Editing a minibinder against a Paenibacillus RimI-like enzyme

The target is a ribosomal protein S18 acetylase RimI-like enzyme from Paenibacillus.

Target sequence: MRNGQDMQIEQIGDNELDSITELYNDVTRHMRKQGIDQWDQYYPTKPVFQNDLLNGHLYGIRKDWQWIGAVAVNEEQDTAFEGLPWQDPSGSWMVIHRLAVHPDYQGRGIGKKLLLFAEAEAVKKGYTSIRLDAYSANPSAVGMYEKAGYNRIGEVRYPFRKYPFHVYEKMISPELRPS

Starting binder sequence: DDDDDDDEEFYEKLMDLVIKYADEAGLPDVDEDKLLKVLKKMKKKNPEETIYMMAKELMDPKKRRKVLKEILDELSQ

Co-folded model of the target and the binder:
């Protein structure tokens, strides 16, 4: 029996490629209508999602049989992250990718819920820090990560985006990691 | 649906990157019309290759010269 007041974050199965692609397409379309060129028809796309799904890295929240939010977590980082002044350069880090909330469900704390889930996974799995990037021209995303205690350590640029991405790091306290 | 028309903006941006990095490498100027045809041909040869993936490889200093060479070799055919 589902608790009617709480939506659960669940690992997304590899049979959900089409439905999760629809979520990201809706988010991309919405951002571009707002003049935020963070994503486009060439990124993120099915090959990216298929890799996330096959490796069990994609988690989401469903409402009324529709994915309304998702986040990918793994250890993969862009080569542009190399050489940045990480506080935790030699530890074990988890990387958060492609955190998204369906446009019709934004402004309801779902993004924060997904972020807190990813942070809890990093603690549970014994990582020493969390890394991510956020598009500097997406103030909602930047605001969320900075309010959540992520420290800006540099920037990177990706193709076809007018502005750079801020690169963030959050240290995981030794007291919080399992022994 | 009109997907081909949506691609044109991104091909122009990809061409801008090729021209920029070819110039920085001291390579010969490239005819833009020929370059566009080559880039579309390369995409058709490898459907898994996307415009974004080619652009990202060009922006990676370790992969840039190899990708430029591949594009220039196609231009010479």

All structures and binding outcomes here are computed predictions rather than measurements.

1. Is binding to the target diminished when the starting binder receives D6E and I51P? Prediction: No, it is enhanced. In the binder's N-terminal loop, D6 only grazes target Q41, whereas the longer E6 forms a salt bridge with target R32. In helix 3, I51 lies against target Y42 and F160, and proline keeps only Y42. Binder K43 and T50 now engage Y42 too, and binder E48 meets target P47, although binder M59 loses target R157 and Y158. Either edit could be responsible. This design becomes the parent, the best so far and the basis for the next step.

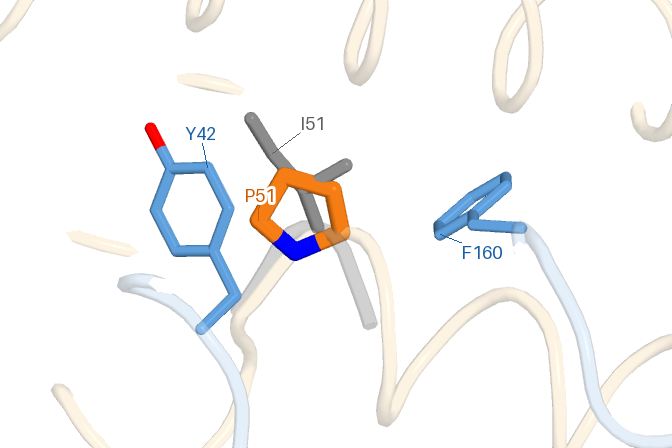
I51P beside target Y42 and F160, with the old side chain gray, the new one orange and the target's residues blue. Dashes in these pictures mark polar contacts in a single prediction; some don't hold up in repeat predictions, and the text doesn't count them.

2. What do E6D, T50V and Y52E do to binding? Prediction: They impair it severely. The variant cannot be placed reliably on the target. In the parent, loop residue T50 hydrogen-bonds to the backbone of target Y42, which valine's side chain cannot do, and Y52 in helix 3 nestles among target Y42, Y43 and Y158 through R161. Trading that ring for a charge is probably costly, and E6D shortens the partner of target R32, but the effects cannot be separated. The parent stays.

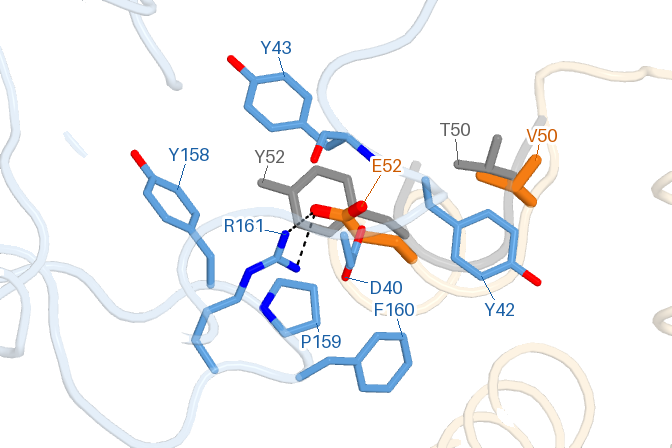
Y52E and T50V, with target Y42, Y43 and Y158 through R161.

3. Do E6K and Y52R give the binder better affinity than the parent has? Prediction: No, far poorer affinity. No dependable bound arrangement emerges. Lysine would face target R32 with a like charge, and arginine replaces the binder's well-surrounded ring with a flexible, charged chain. Either could do the damage, and neither is kept.

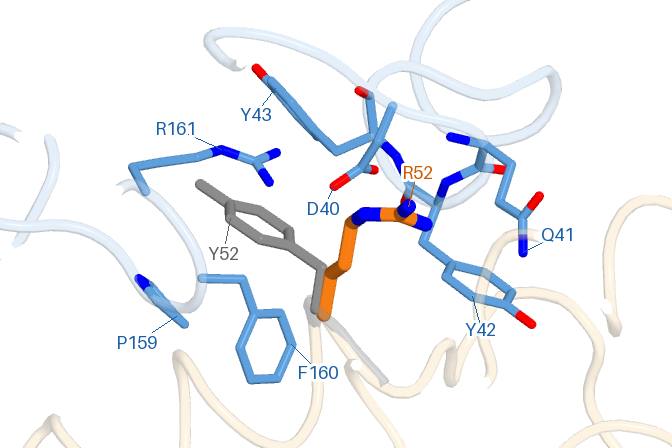
Y52R laid onto the parent's pose, near target Y42, Y43, P159 and R161.

4. What is the verdict on F10T, E32K and Y52F? Prediction: Favourable, as binding improves. In helix 1, the smaller T10 still touches target Y42 and F160 but gives up D40. Binder position 32, in helix 2, has no lasting target contact with either charge. F52 keeps the tyrosine's partners except target F160, and binder M53 gains target Y43. The tyrosine hydroxyl thus seems dispensable, though no single edit can be credited. All three pass into the new parent.

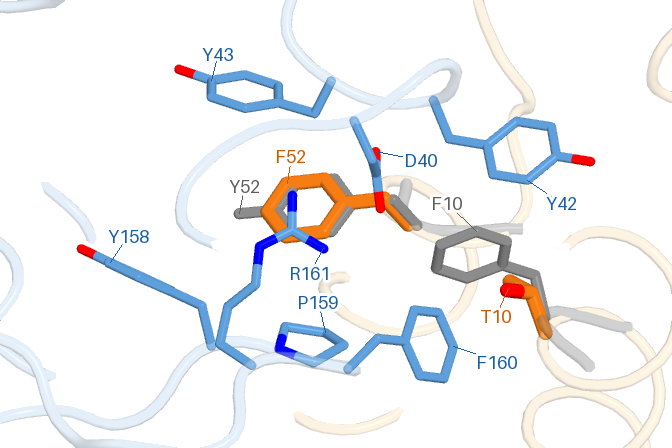
Y52F and F10T, with target D40, Y42, Y43 and Y158 through R161.

5. Do T10F and P51V disrupt the binder's association with the target? Prediction: Yes, badly. F10 recovers target D40 and V51 adds target F160, yet binder K43 and M53 lose their contacts with target Y42 and Y43, respectively. Added contact at the edited sites may come at the expense of the fit nearby. The parent keeps T10 and P51.

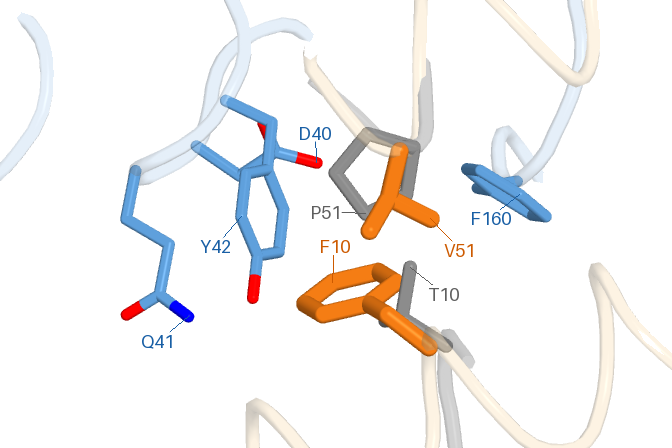
T10F and P51V, with target D40, Q41, Y42 and F160.

6. Is binding diminished in the A55S variant? Prediction: Yes, it is diminished. This helix 3 position rests on target P159 and F160 as either alanine or serine, and binder F52 even gains F160, so the contacts do not explain the loss. A plausible reason is that serine brings a hydroxyl against nonpolar rings that cannot replace its hydrogen bonds to water. A55 is retained.

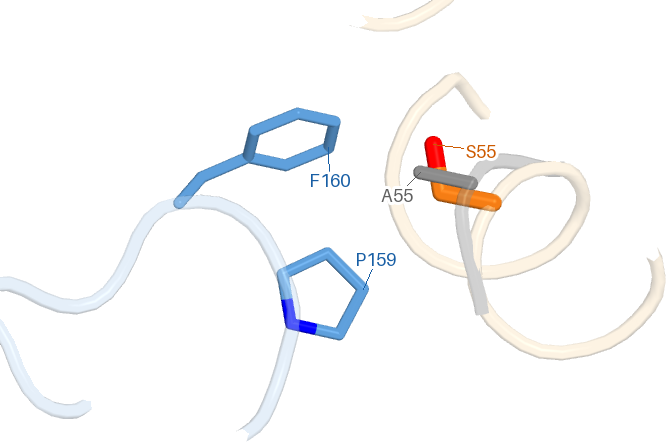
A55S beside target P159 and F160.

7. Do E6N and F52M improve on the parent's affinity? Prediction: No, affinity is much poorer. The binder's position on the target becomes uncertain. Asparagine removes a charge that sits unfavourably near target D40, but that charge also pairs with target R32. Methionine is hydrophobic yet lacks the flat, rigid face that binder F52 offers the target's rings. Both edits are discarded.

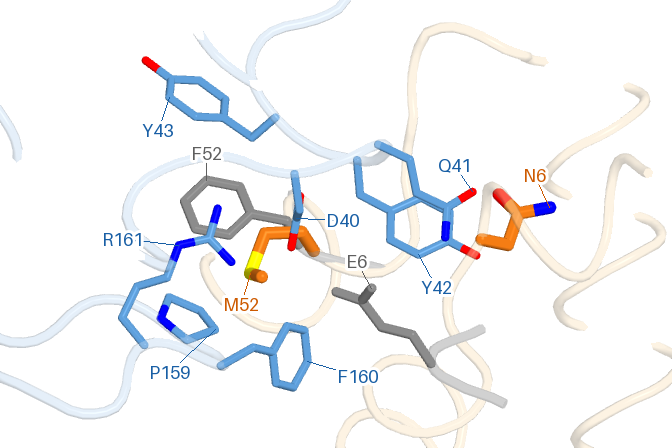
F52M and E6N laid onto the parent's pose, near target D40, Y42, Y43 and P159.

8. How does E48A fare? Prediction: Favourably, with stronger binding. This binder loop residue touches target P47 before and after. Elsewhere, binder E6 gains a hydrogen bond to target Y42, and binder D7 now bonds to Y42 through its backbone instead of its side chain. A methyl group probably suits the nonpolar proline ring better than a charged side chain does. The variant becomes the parent.

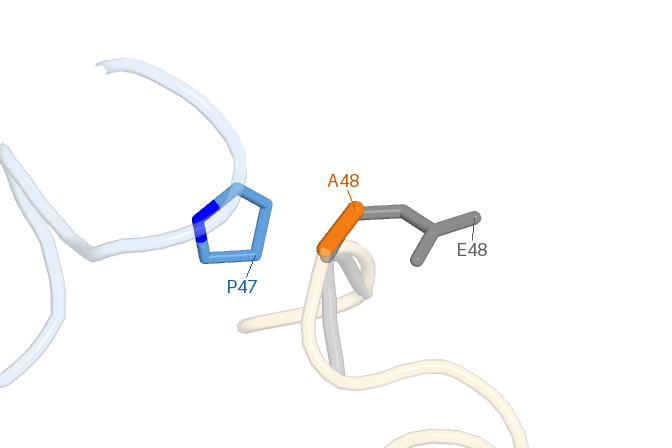
E48A beside target P47.

9. Do D7K, K13I and D60G disrupt association? Prediction: Yes, it is heavily disrupted. No credible complex is found. Each edit alters a binder residue that touches the target: loop residue D7 lies against target Y42, K13 in helix 1 against target F160, and loop residue D60 hydrogen-bonds to target T79. The charge reversal, the branched side chain and the deleted side chain are all possible causes. The parent is unchanged.

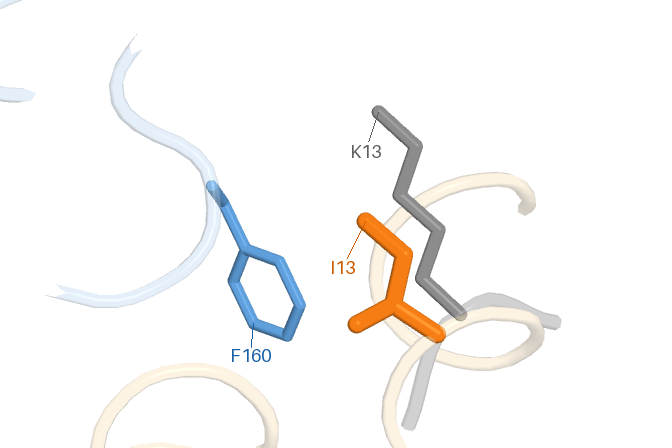
K13I laid onto the parent's pose, beside target F160.

10. Is binding diminished in the variant carrying T50Y and P51I? Prediction: Yes, greatly. Tyrosine loses the threonine's hydrogen bond to the backbone of target Y42 and finds no stable contact of its own. I51 reaches target F160 and binder M59 gains target Y158, but binder E6 and D7 lose their hydrogen bonds to target Y42, and binder K43 parts from it too. The hold on Y42 appears to matter more than these additions. Neither edit is carried forward.

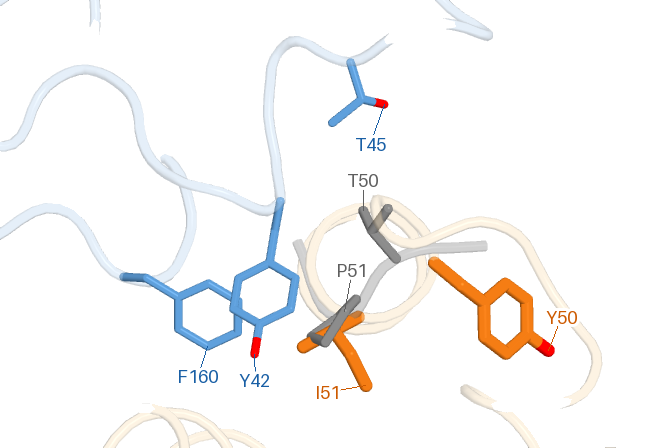
P51I and T50Y, with target Y42, T45 and F160.

11. What does F52Q do to binding? Prediction: It impairs binding sharply. The variant has no trustworthy placement. In the parent, F52 contacts target Y42, Y43, Y158, P159 and R161, bridging two stretches of loop. Because this edit comes alone, it singles out binder position 52 as critical. A polar amide is presumably a poor substitute in a site lined with rings, and F52 stays.

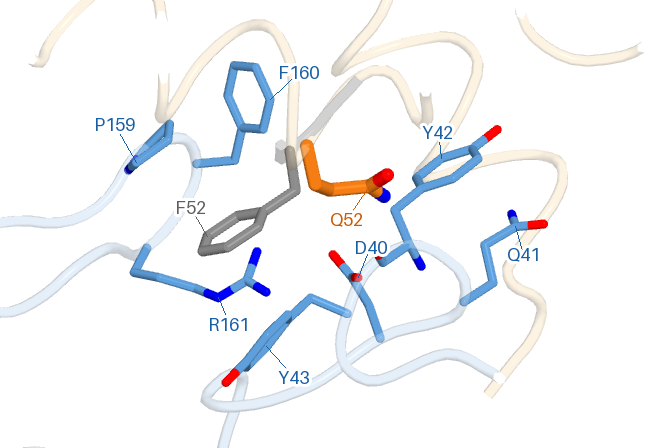
F52Q laid onto the parent's pose, near target Y42, Y43, P159 and R161.

12. Does F52L give better affinity than the parent has? Prediction: No, far poorer affinity. Again the binder finds no convincing seat. Leucine preserves the nonpolar character of F52, so hydrophobicity alone seems insufficient. Its shorter, branched side chain probably cannot span the space between target Y43 and P159 as a flat ring does. The edit is dropped.

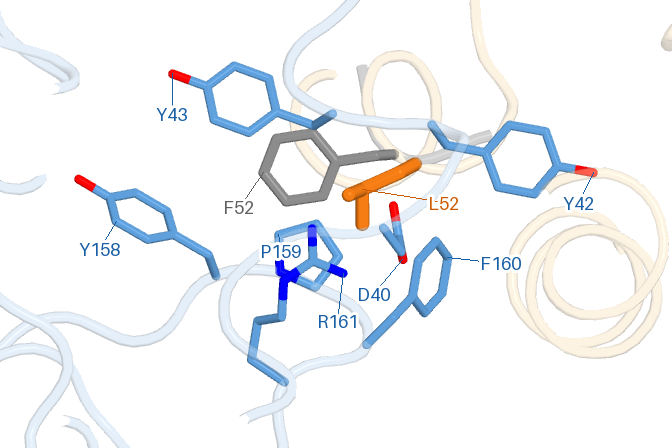
F52L laid onto the parent's pose, near target Y42, Y43, Y158 and P159.

13. What is the verdict on P51V by itself? Prediction: Unfavourable, with much weaker binding. Valine keeps target Y42 and adds F160, but binder E6 and D7 lose their hydrogen bonds to Y42, and D7 no longer rests against it. Valine therefore does harm without the T10F that accompanies it in step 5. Proline restricts the backbone at the start of helix 3 and may thereby set how the binder closes around target Y42. P51 remains.

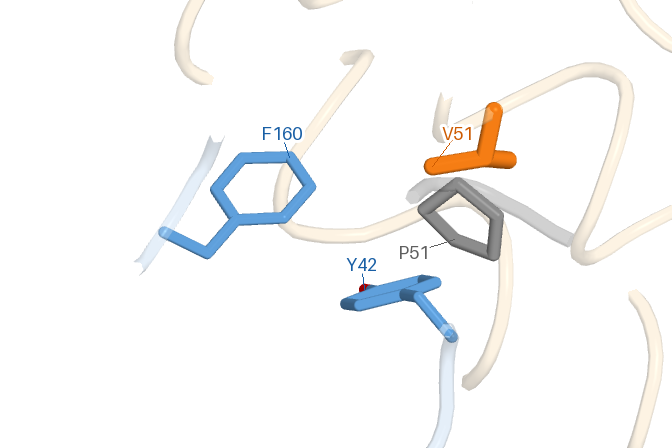
P51V beside target Y42 and F160.

14. Does F52K disrupt the binder's association with the target? Prediction: Yes, severely. No reliable bound structure is obtained. Lysine removes the ring and would bring a positive charge into a largely nonpolar site bordered by target R161. Since uncharged replacements also fare badly, loss of the ring is the simplest explanation. The parent stands.

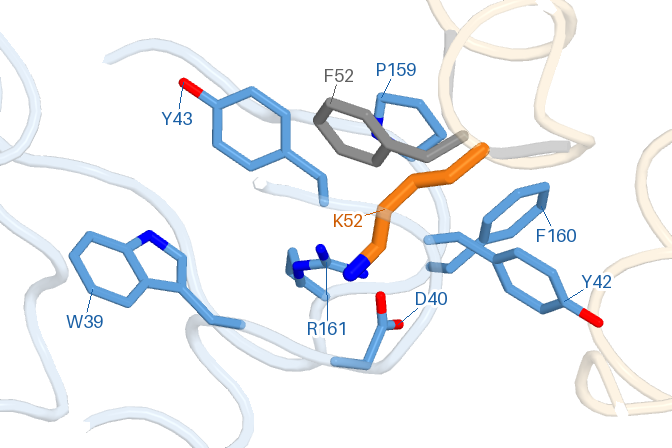
F52K laid onto the parent's pose, near target W39, Y42, Y43, P159 and R161.

15. Do A48G, F52I and A55E together diminish binding? Prediction: Yes, by a wide margin. The complex is too uncertain for its contacts to be read. Glycine removes the methyl group facing target P47, isoleucine removes the binder's central ring, and glutamate would crowd a charge against target P159 and F160. Earlier steps make the last two edits likely culprits, though neither is isolated here. None is kept.

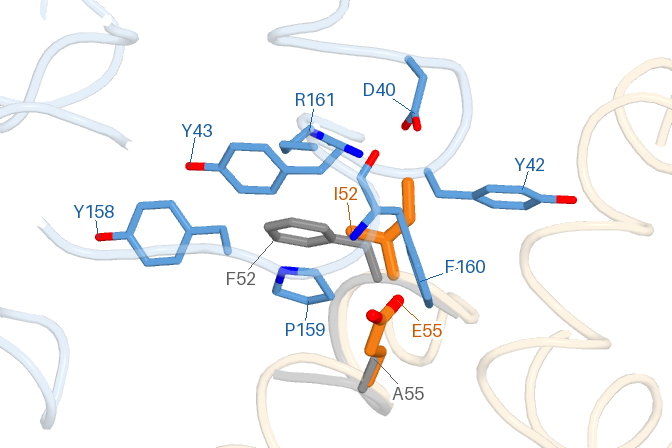
F52I and A55E laid onto the parent's pose, near target Y42, Y43, P159 and F160.

16. How do L14K and F52E affect binding? Prediction: They weaken it greatly. The binder has no well-defined position on the target. L14, in helix 1, only brushes target F160, although a lysine there could disturb the binder's own packing. F52E exchanges the ring for a carboxylate, which may well be enough given the single edits at that position. The parent is retained.

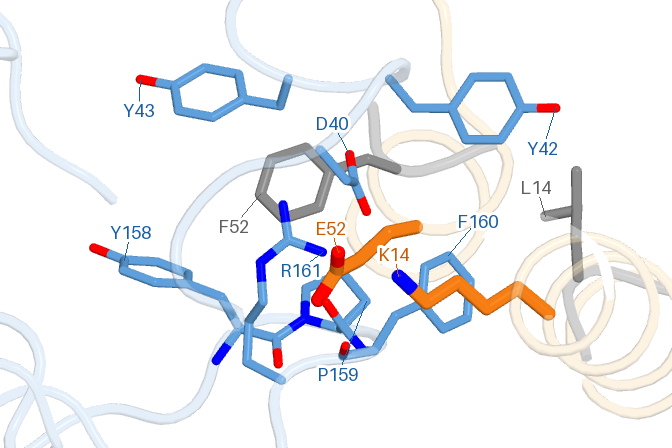
F52E and L14K laid onto the parent's pose, near target Y42, Y43 and Y158 through R161.

17. Does E6Y raise affinity above the parent's? Prediction: No, affinity is poorer. Binder E6 hydrogen-bonds to target Y42, while tyrosine merely skims target Q41 and Y42. The backbone of binder D5 picks up a hydrogen bond to Y42, apparently without making up the difference. This loop position seems better served by a carboxylate than by a loosely placed ring, and E6 stays.

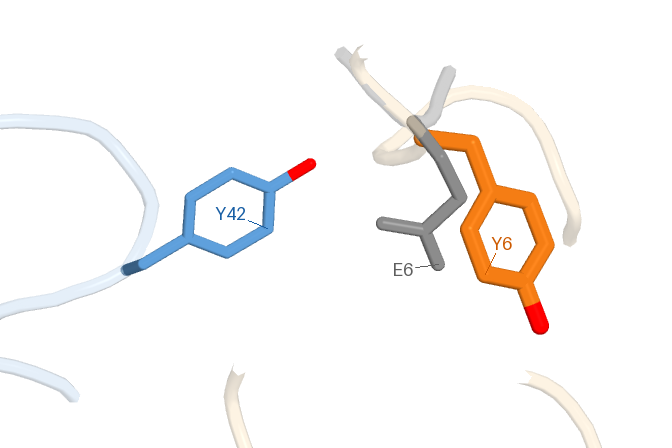
E6Y beside target Y42.

18. What is the verdict on A48F? Prediction: Unfavourable, with weaker binding. Phenylalanine touches target P47 just as alanine does, so the contacts offer no clear cause. The larger ring finds no additional partner and may simply fit this loop less well. The edit is not adopted.

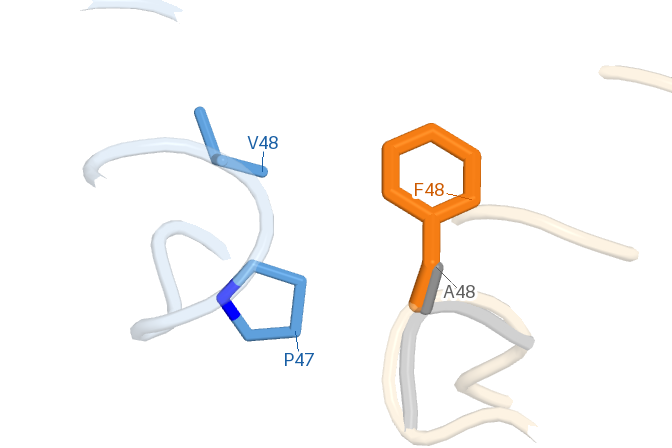
A48F beside target P47 and V48.

The best design overall is the parent made in step 8, which carries D6E, F10T, E32K, E48A, I51P and Y52F. It is predicted to bind far better than the starting binder, and its interface is modelled with confidence.

Final binder sequence: DDDDDEDEETYEKLMDLVIKYADEAGLPDVDKDKLLKVLKKMKKKNPAETPFMMAKELMDPKKRRKVLKEILDELSQ

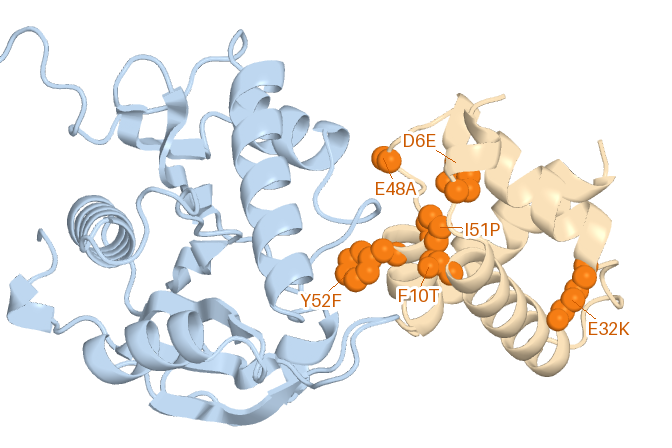
The whole final complex, with the target pale blue, the binder pale orange and the side chains that differ from the start as orange spheres.

The predictions favor a binder that grips two ring-rich target loops, one bearing Y42 and Y43 and the other running from Y158 to R161. Binder position 52 bridges them and needs an aromatic side chain. Phenylalanine and tyrosine both serve, whereas every variant with an aliphatic, amide or charged side chain there is predicted to bind far worse.

Around target Y42, the favored binder has proline at 51 rather than a branched residue, threonine at 50 to bond to the target's backbone, and glutamate at 6 as a hydrogen-bond acceptor, supported by binder D7, T10 and K43. Small, nonpolar alanine is preferred at binder position 48, against target P47, and at 55, against target P159 and F160. Binder K56 and K62 form salt bridges with target D78 and E82, and binder D60 bonds to target T79, although these positions, like 10 and 50, are never tested alone.

The predictions argue against losing the binder's ring at 52 or its proline at 51, adding polarity at 55, or placing a large side chain at 48. They also disfavor gaining contact with target F160 at the cost of the network around target Y42.